# Editing a minibinder against a DUF3617 family protein

The target is a DUF3617 family protein from a Thermodesulfobacteriales bacterium, possibly just one domain of it. The site spans several strands, neighbouring loops and a short helical stretch. The binder has 67 residues, forming two helices joined by a loop.

Target sequence: MNKFPRKWRYKQLFKLSLIVSFAVLASFSTAWAEESLPVVPGLYSVKSTTSSNLSPEPKSVTEEHCIPIDTFTPSMTLPDATCTATNVKKSGNKLRFDITCPGNVERPPMTGKAEVVTTKSTLNIKMEIVNTFEDKVYSVNSLSEGKRIGDCKK

Starting binder: MSEEELEELFEKELKKAFSRIQDELLEEYKKDGNNDPYYSGFFSKLSKDFFREMKRLRRIFRARAEQ

All structures here are computer models, and every effect on binding is predicted by evaluating them rather than measured. Edits always name binder residues, and each mutant is built from and compared with the best design so far.

## p.Arg58Asn

Binder Arg58, in the second helix, forms a salt bridge with target Glu134. What happens with a short, neutral amide?

Prediction: The edit is strongly damaging, and the starting design stays. No reliable bound arrangement emerges. Asparagine probably lacks the reach and charge to hold this acidic loop.

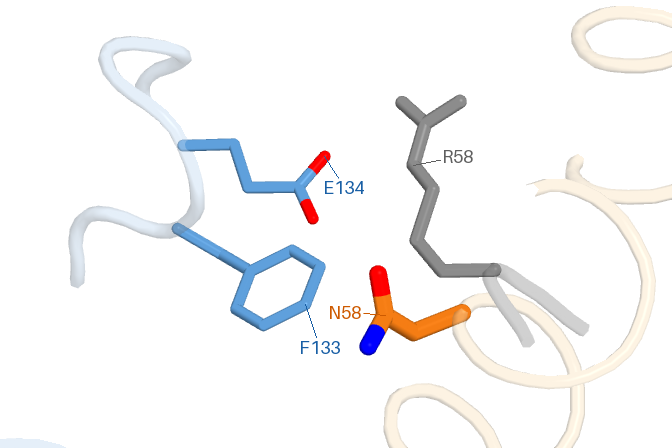
The p.Arg58Asn edit overlaid on the earlier pose near Phe133 and Glu134, with the old side chain gray, the new one orange and target residues blue. Dashes in these pictures mark polar contacts in a single prediction; a bond that most other predictions lack is treated as absent in the text.

## p.Phe43His + p.Met54Leu

In the second helix, Phe43 rests on target Met127, Ile129, Val140 and Ser142, and Met54 on target Phe133 and Tyr138. How do histidine and leucine compare?

Prediction: The pair is advantageous and is carried forward. His43 keeps the hydrophobic contacts, adds target Pro79 and hydrogen-bonds to Ser142, while binder Leu54 retains both aromatic partners. A polar ring may suit this mixed surface, though neither edit is tested alone.

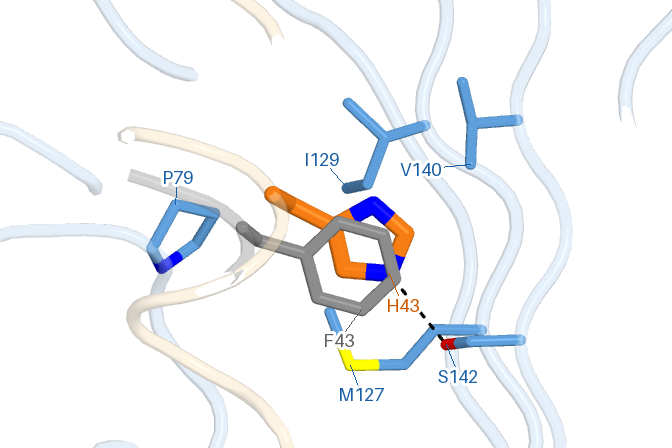
The p.Phe43His edit among target Pro79, Met127, Ile129, Val140 and Ser142.

## p.Tyr29Phe + p.Phe50Tyr

Tyr29 in the first helix grazes target Glu63, while Phe50 in the second lies against target Leu54 and Tyr138. What follows if one loses a hydroxyl and the other gains one?

Prediction: This mutant is damaging and is set aside. Phe29 makes no lasting contact. Tyr50 keeps its partners, but binder Phe51 loses target Asn131 and Tyr138 while gaining Glu106 and Arg107. The added hydroxyl may disturb the neighbouring ring.

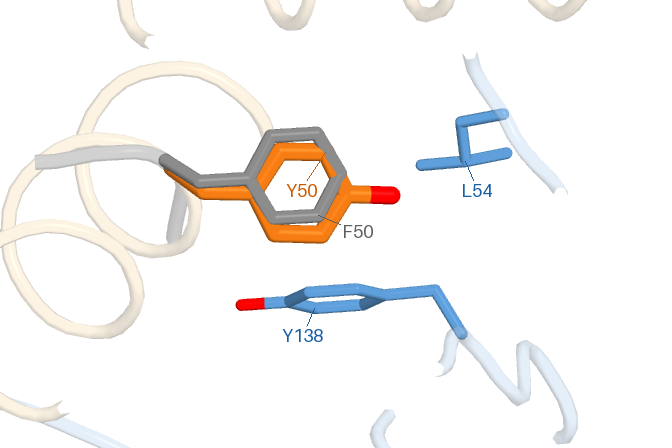
The p.Phe50Tyr edit beside target Leu54 and Tyr138.

## p.Phe18Tyr + p.Leu26Tyr + p.Phe42Asn + p.Arg58His

In the first helix, Phe18 touches target Ser52, Leu54, Ser55 and Val140, and Leu26 touches Lys59 and Val61. In the second, Phe42 covers target Thr50 and Arg58 pairs with Glu134. How does this combination fare?

Prediction: It is strongly damaging and is dropped. Tyr18 loses Val140, Tyr26 loses Lys59, Asn42 has no steady partner, and His58 only brushes Glu134. Losing arginine again is a plausible cause among several.

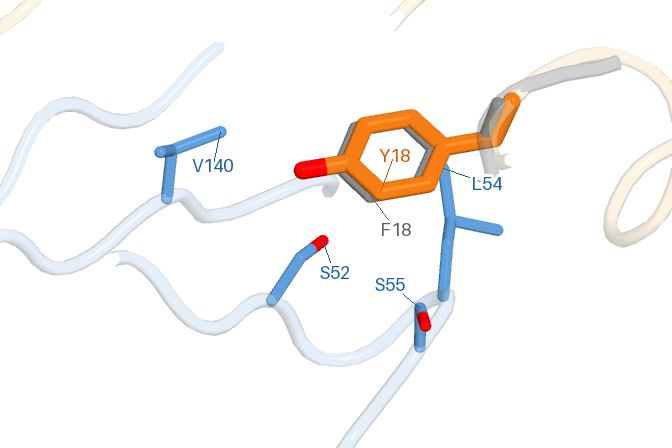
The p.Phe18Tyr edit with target Ser52, Leu54, Ser55 and Val140.

## p.Phe50Tyr + p.Phe51Tyr

Phe50 contacts target Leu54 and Tyr138, and its neighbour Phe51 contacts target Pro108, Asn131, Phe133 and Tyr138. What do two hydroxyls do here?

Prediction: Together they are damaging, so both phenylalanines remain. Tyr50 adds Phe133, Tyr51 trades Asn131 and Tyr138 for Glu106 and Arg107, and binder Arg58 loses its salt bridge. This largely nonpolar patch seems to prefer unsubstituted rings.

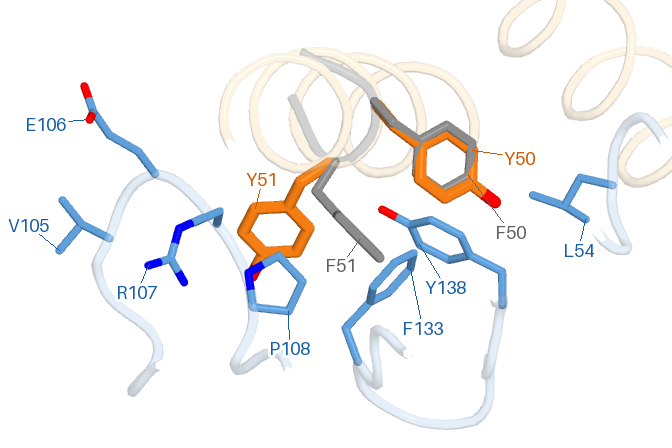
The p.Phe50Tyr + p.Phe51Tyr edits near target Leu54, Arg107, Pro108, Phe133 and Tyr138.

## p.Asp23Asn + p.Lys30Leu

Along the first helix, Asp23 forms a salt bridge with target Lys59, and Lys30 leans on target Val61. What is the effect of removing both charges?

Prediction: The effect is strongly damaging, and neither edit is kept. The binder repositions, bringing Asn23 to target Phe133 and Tyr138, and Leu30 to target Leu54 and Tyr138. The lost charge pair may have helped align the helix.

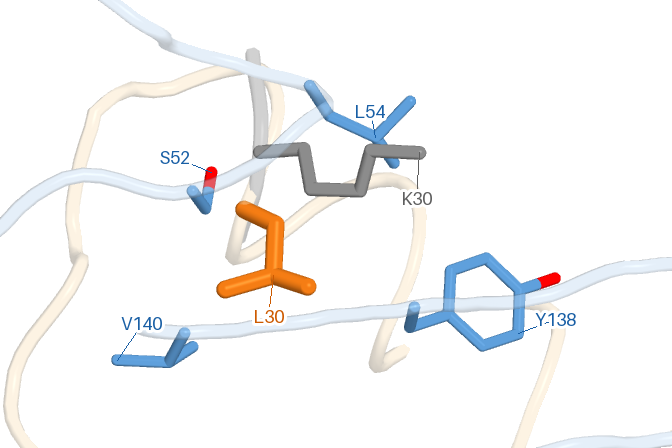
The p.Lys30Leu edit near target Ser52, Leu54, Tyr138 and Val140, with the old binder overlaid on the new pose.

## p.Glu7Gln + p.Glu11Arg + p.Ser19Pro + p.Tyr38His

In the first helix, Glu7 and Glu11 pair with target Lys136, and Ser19 hydrogen-bonds to target Lys59. Loop residue Tyr38 nestles among target Phe72, Met76, Leu123 and Ile125. What results from replacing all four?

Prediction: The mutant is strongly damaging and is discarded. It has no dependable docked structure, leaving the cause uncertain. Arginine could repel Lys136, proline could kink the helix, and histidine may be too polar for the pocket.

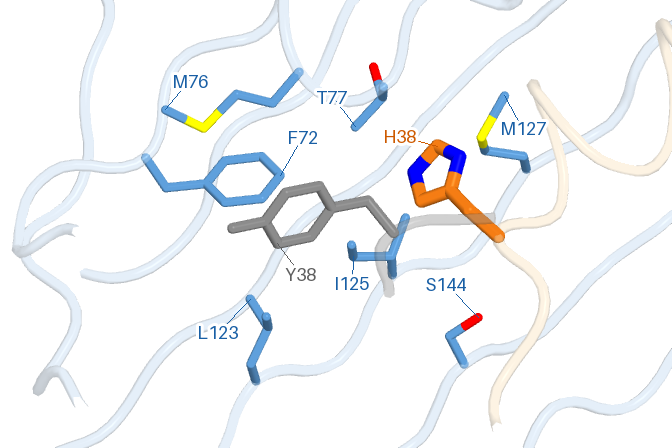
The p.Tyr38His edit overlaid on the earlier pose near target Phe72, Met76, Leu123 and Ile125.

## p.Ser40Gly

Ser40 begins the second helix, touching target Thr77 and hydrogen-bonding to the backbone of target Met76. What if its side chain goes?

Prediction: Glycine is advantageous and joins the best design so far. It only skims target Thr77, Leu78 and Pro79, but binder Tyr38 gains target Ile67 and binder Tyr39 hydrogen-bonds to Glu63. Extra room or backbone freedom probably lets the loop settle.

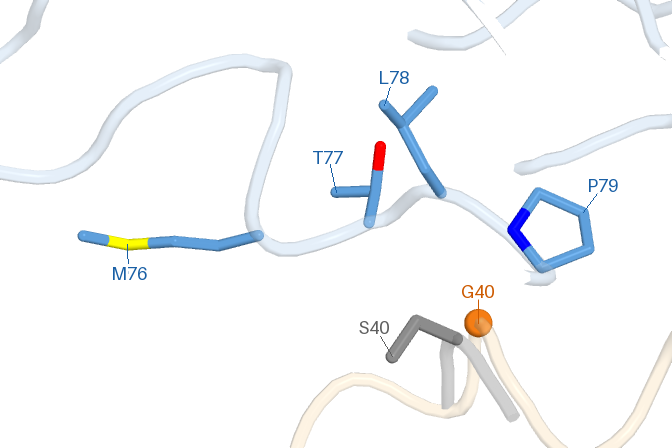
The p.Ser40Gly edit beside target Met76, Thr77, Leu78 and Pro79.

## p.Leu26Tyr + p.Pro37Leu + p.His43Asn + p.Arg58Leu

Leu26 meets target Lys59 and Val61, and loop residue Pro37 meets His65. His43 covers the hydrophobic strands and bonds to target Ser142, while Arg58 now only grazes Glu134. How do these replacements perform?

Prediction: They are strongly damaging as a group and go no further. Tyr26 hydrogen-bonds to target Thr50 and Leu58 reaches Phe133, but Leu37 lacks steady contact and Asn43 hardly meets the strands. Binder Tyr38 also loses Ile67 and Phe72, suggesting a loosened centre.

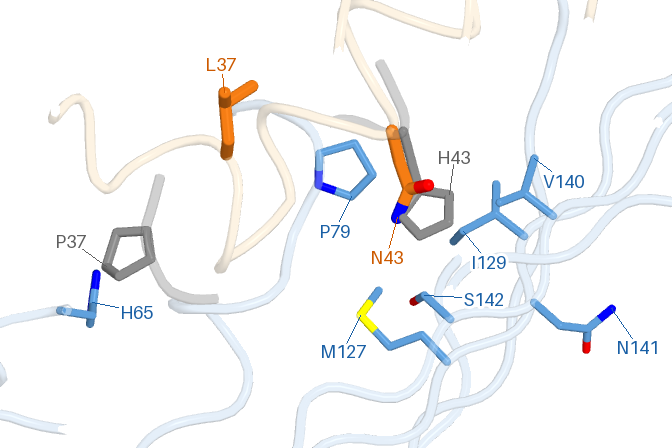
The p.Pro37Leu + p.His43Asn edits with target His65, Met127, Ile129, Val140 and Ser142.

## p.Glu13Lys + p.Phe51Ser

Glu13 in the first helix has no regular partner, whereas Phe51 touches target Pro108, Asn131, Phe133 and Tyr138. What comes of reversing one charge and shrinking one side chain?

Prediction: The result is strongly damaging and is not retained. The complex cannot be modelled with confidence. Losing the well-packed ring is the likelier cause, though it is not isolated.

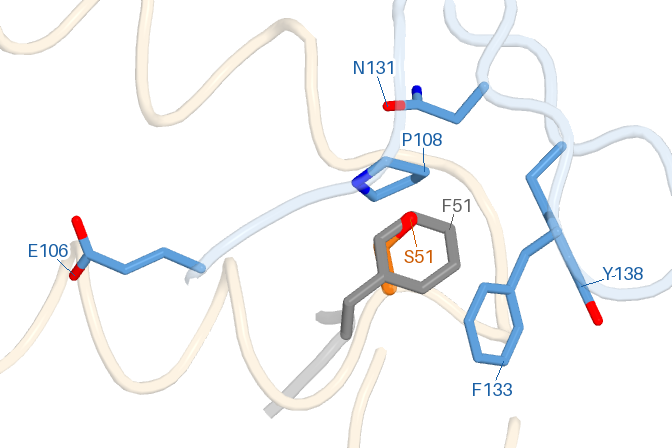
The p.Phe51Ser edit overlaid on the earlier pose near target Pro108, Asn131, Phe133 and Tyr138.

## p.Asn35Gln + p.Lys48Asp

Loop residue Asn35 makes no persistent contact. Lys48, in the second helix, touches target Arg107 and forms a salt bridge with Glu106. How do a longer amide and an opposite charge behave?

Prediction: They are tolerated, with essentially no change, and are not adopted. Gln35 remains unengaged. Asp48 pairs with Arg107 and hydrogen-bonds to target Asn104, while binder Arg52 takes over Glu106, apparently an even exchange.

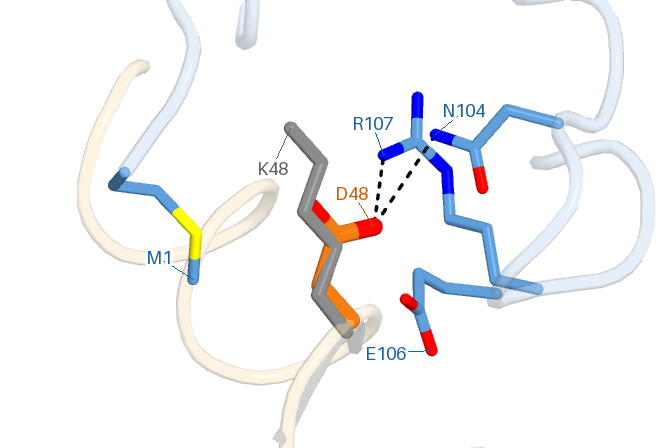
The p.Lys48Asp edit with target Asn104, Glu106 and Arg107.

## p.Lys48Asp

Lys48 still pairs with target Glu106 and lies against Arg107. What does aspartate do by itself?

Prediction: It is tolerated but neutral, so lysine stays. Asp48 again pairs with Arg107, and binder Arg52 with Glu106. Because this target loop offers both charges, either sign can probably find a partner.

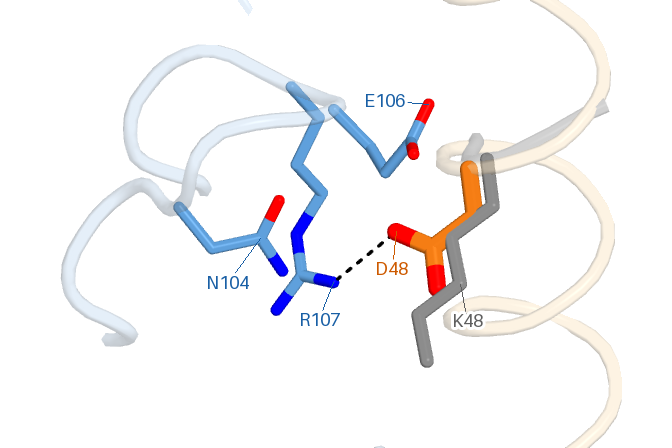
The p.Lys48Asp edit alone, beside target Asn104, Glu106 and Arg107.

## p.Gly40Ala + p.His43Phe

Gly40 skims target Thr77 to Pro79, and His43 hydrogen-bonds to target Ser142 amid hydrophobic contacts. How do two more hydrophobic residues compare?

Prediction: The pair is damaging and is left behind. Ala40 presses on Thr77, Phe43 packs without the hydrogen bond, and binder Tyr39 loses its bond to target Glu63. Crowding, lost polar bonding or both could be responsible.

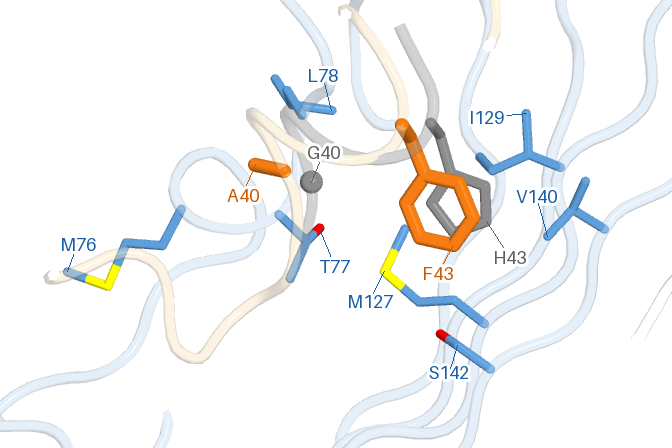
The p.Gly40Ala + p.His43Phe edits near target Thr77, Met127, Ile129, Val140 and Ser142.

## p.Lys15Arg + p.Tyr38Phe + p.Tyr39Gly + p.Gly40Ile

Lys15 in the first helix touches target Leu54. Tyr38 fills the pocket around target Phe72, Tyr39 contacts target Ser48 and Glu63, and Gly40 lies near Thr77. What does this reshaping produce?

Prediction: It proves strongly damaging and is abandoned. The binder shifts, although Arg15 keeps its partner and Phe38 stays in the pocket. Gly39 scarcely contacts anything, and Ile40 meets target Met76, Thr77 and Ile125. Moving bulk from position 39 to 40 may displace the loop.

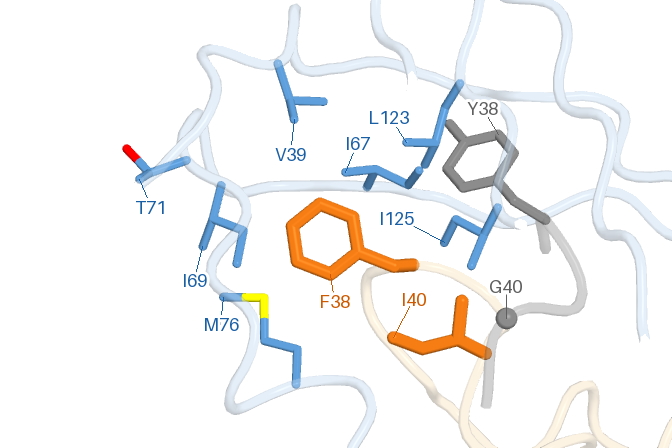
The p.Tyr38Phe + p.Gly40Ile edits near target Ile67, Met76, Leu123 and Ile125, with the old binder overlaid on the new pose.

## p.Phe18His + p.Ser19Asp + p.Tyr38Phe + p.Lys48Asp

Phe18 rests on target Ser52, Leu54, Ser55 and Val140, and Ser19 bonds to target Lys59. Tyr38 occupies the hydrophobic pocket, and Lys48 pairs with target Glu106. What is the combined effect?

Prediction: This mutant is advantageous, and all four edits carry forward. His18 hydrogen-bonds to Ser52 and Asp19 to Ser55. Phe38 keeps the pocket contacts without a hydroxyl, and Asp48 engages target Asn104 and Arg107. Since Asp48 alone is neutral, the gain probably involves the other edits matching local polarity.

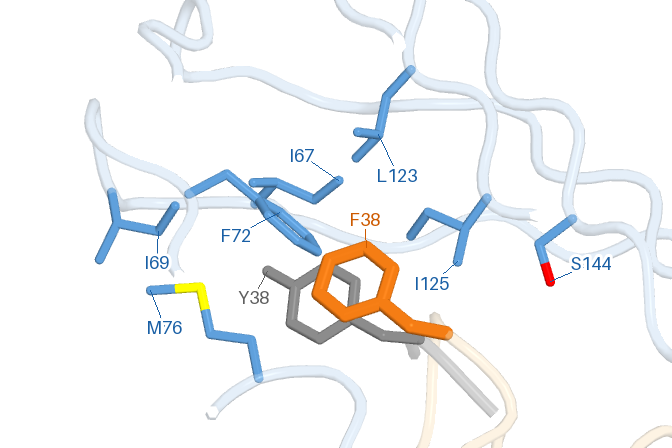
The p.Tyr38Phe edit among target Ile67, Phe72, Met76, Leu123 and Ile125.

## p.Tyr39Arg + p.Gly40Ala + p.His43Phe + p.Asp48Lys

Tyr39 lies on target Ser48 and Thr50, Gly40 skims Thr77, His43 bonds to Ser142, and Asp48 pairs with Arg107. How does the binder respond to these replacements?

Prediction: The set is damaging, leaving the best design so far unchanged. Arg39 hydrogen-bonds to Ser48 and pairs with target Glu63, and Lys48 returns to Glu106. However, Ala40 meets Thr77 and Phe43 gives up the Ser142 bond, so this pair may again be costly.

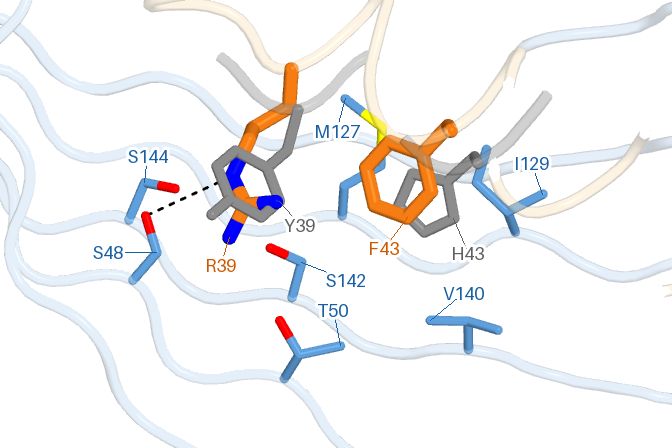
The p.Tyr39Arg + p.His43Phe edits with target Ser48, Thr50, Met127, Ile129 and Ser142.

## What this target wants

The best design overall carries p.Phe18His + p.Ser19Asp + p.Tyr38Phe + p.Ser40Gly + p.Phe43His + p.Lys48Asp + p.Met54Leu. It is predicted to be strongly advantageous over the start, with a confidently modelled interface.

Final binder: MSEEELEELFEKELKKAHDRIQDELLEEYKKDGNNDPFYGGFHSKLSDDFFRELKRLRRIFRARAEQ

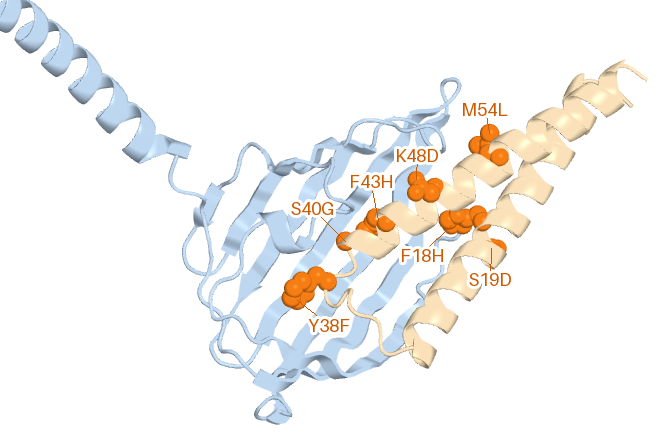
The final complex, with the target pale blue, the binder pale orange and side chains that differ from the start as orange spheres.

The predictions favor hydrophobic anchors at binder position 38, in the target's Phe72 pocket, and at positions 50, 51 and 54, around target Phe133 and Tyr138. They favor glycine at 40 and a ring at 39. Histidines at 18 and 43 appear to suit spots where target serines border hydrophobic residues, though their support comes from combined edits.

Around the edge, the models favor keeping binder Arg58 near target Glu134, Asp23 near Lys59, and Glu7 and Glu11 near Lys136. Position 48 accepts either lysine or aspartate. The changes to avoid, on these predictions, are replacing Arg58, adding bulk at 40, putting hydroxyls on the rings at 50 and 51, and shrinking the rings at 39, 43 or 51 to small side chains.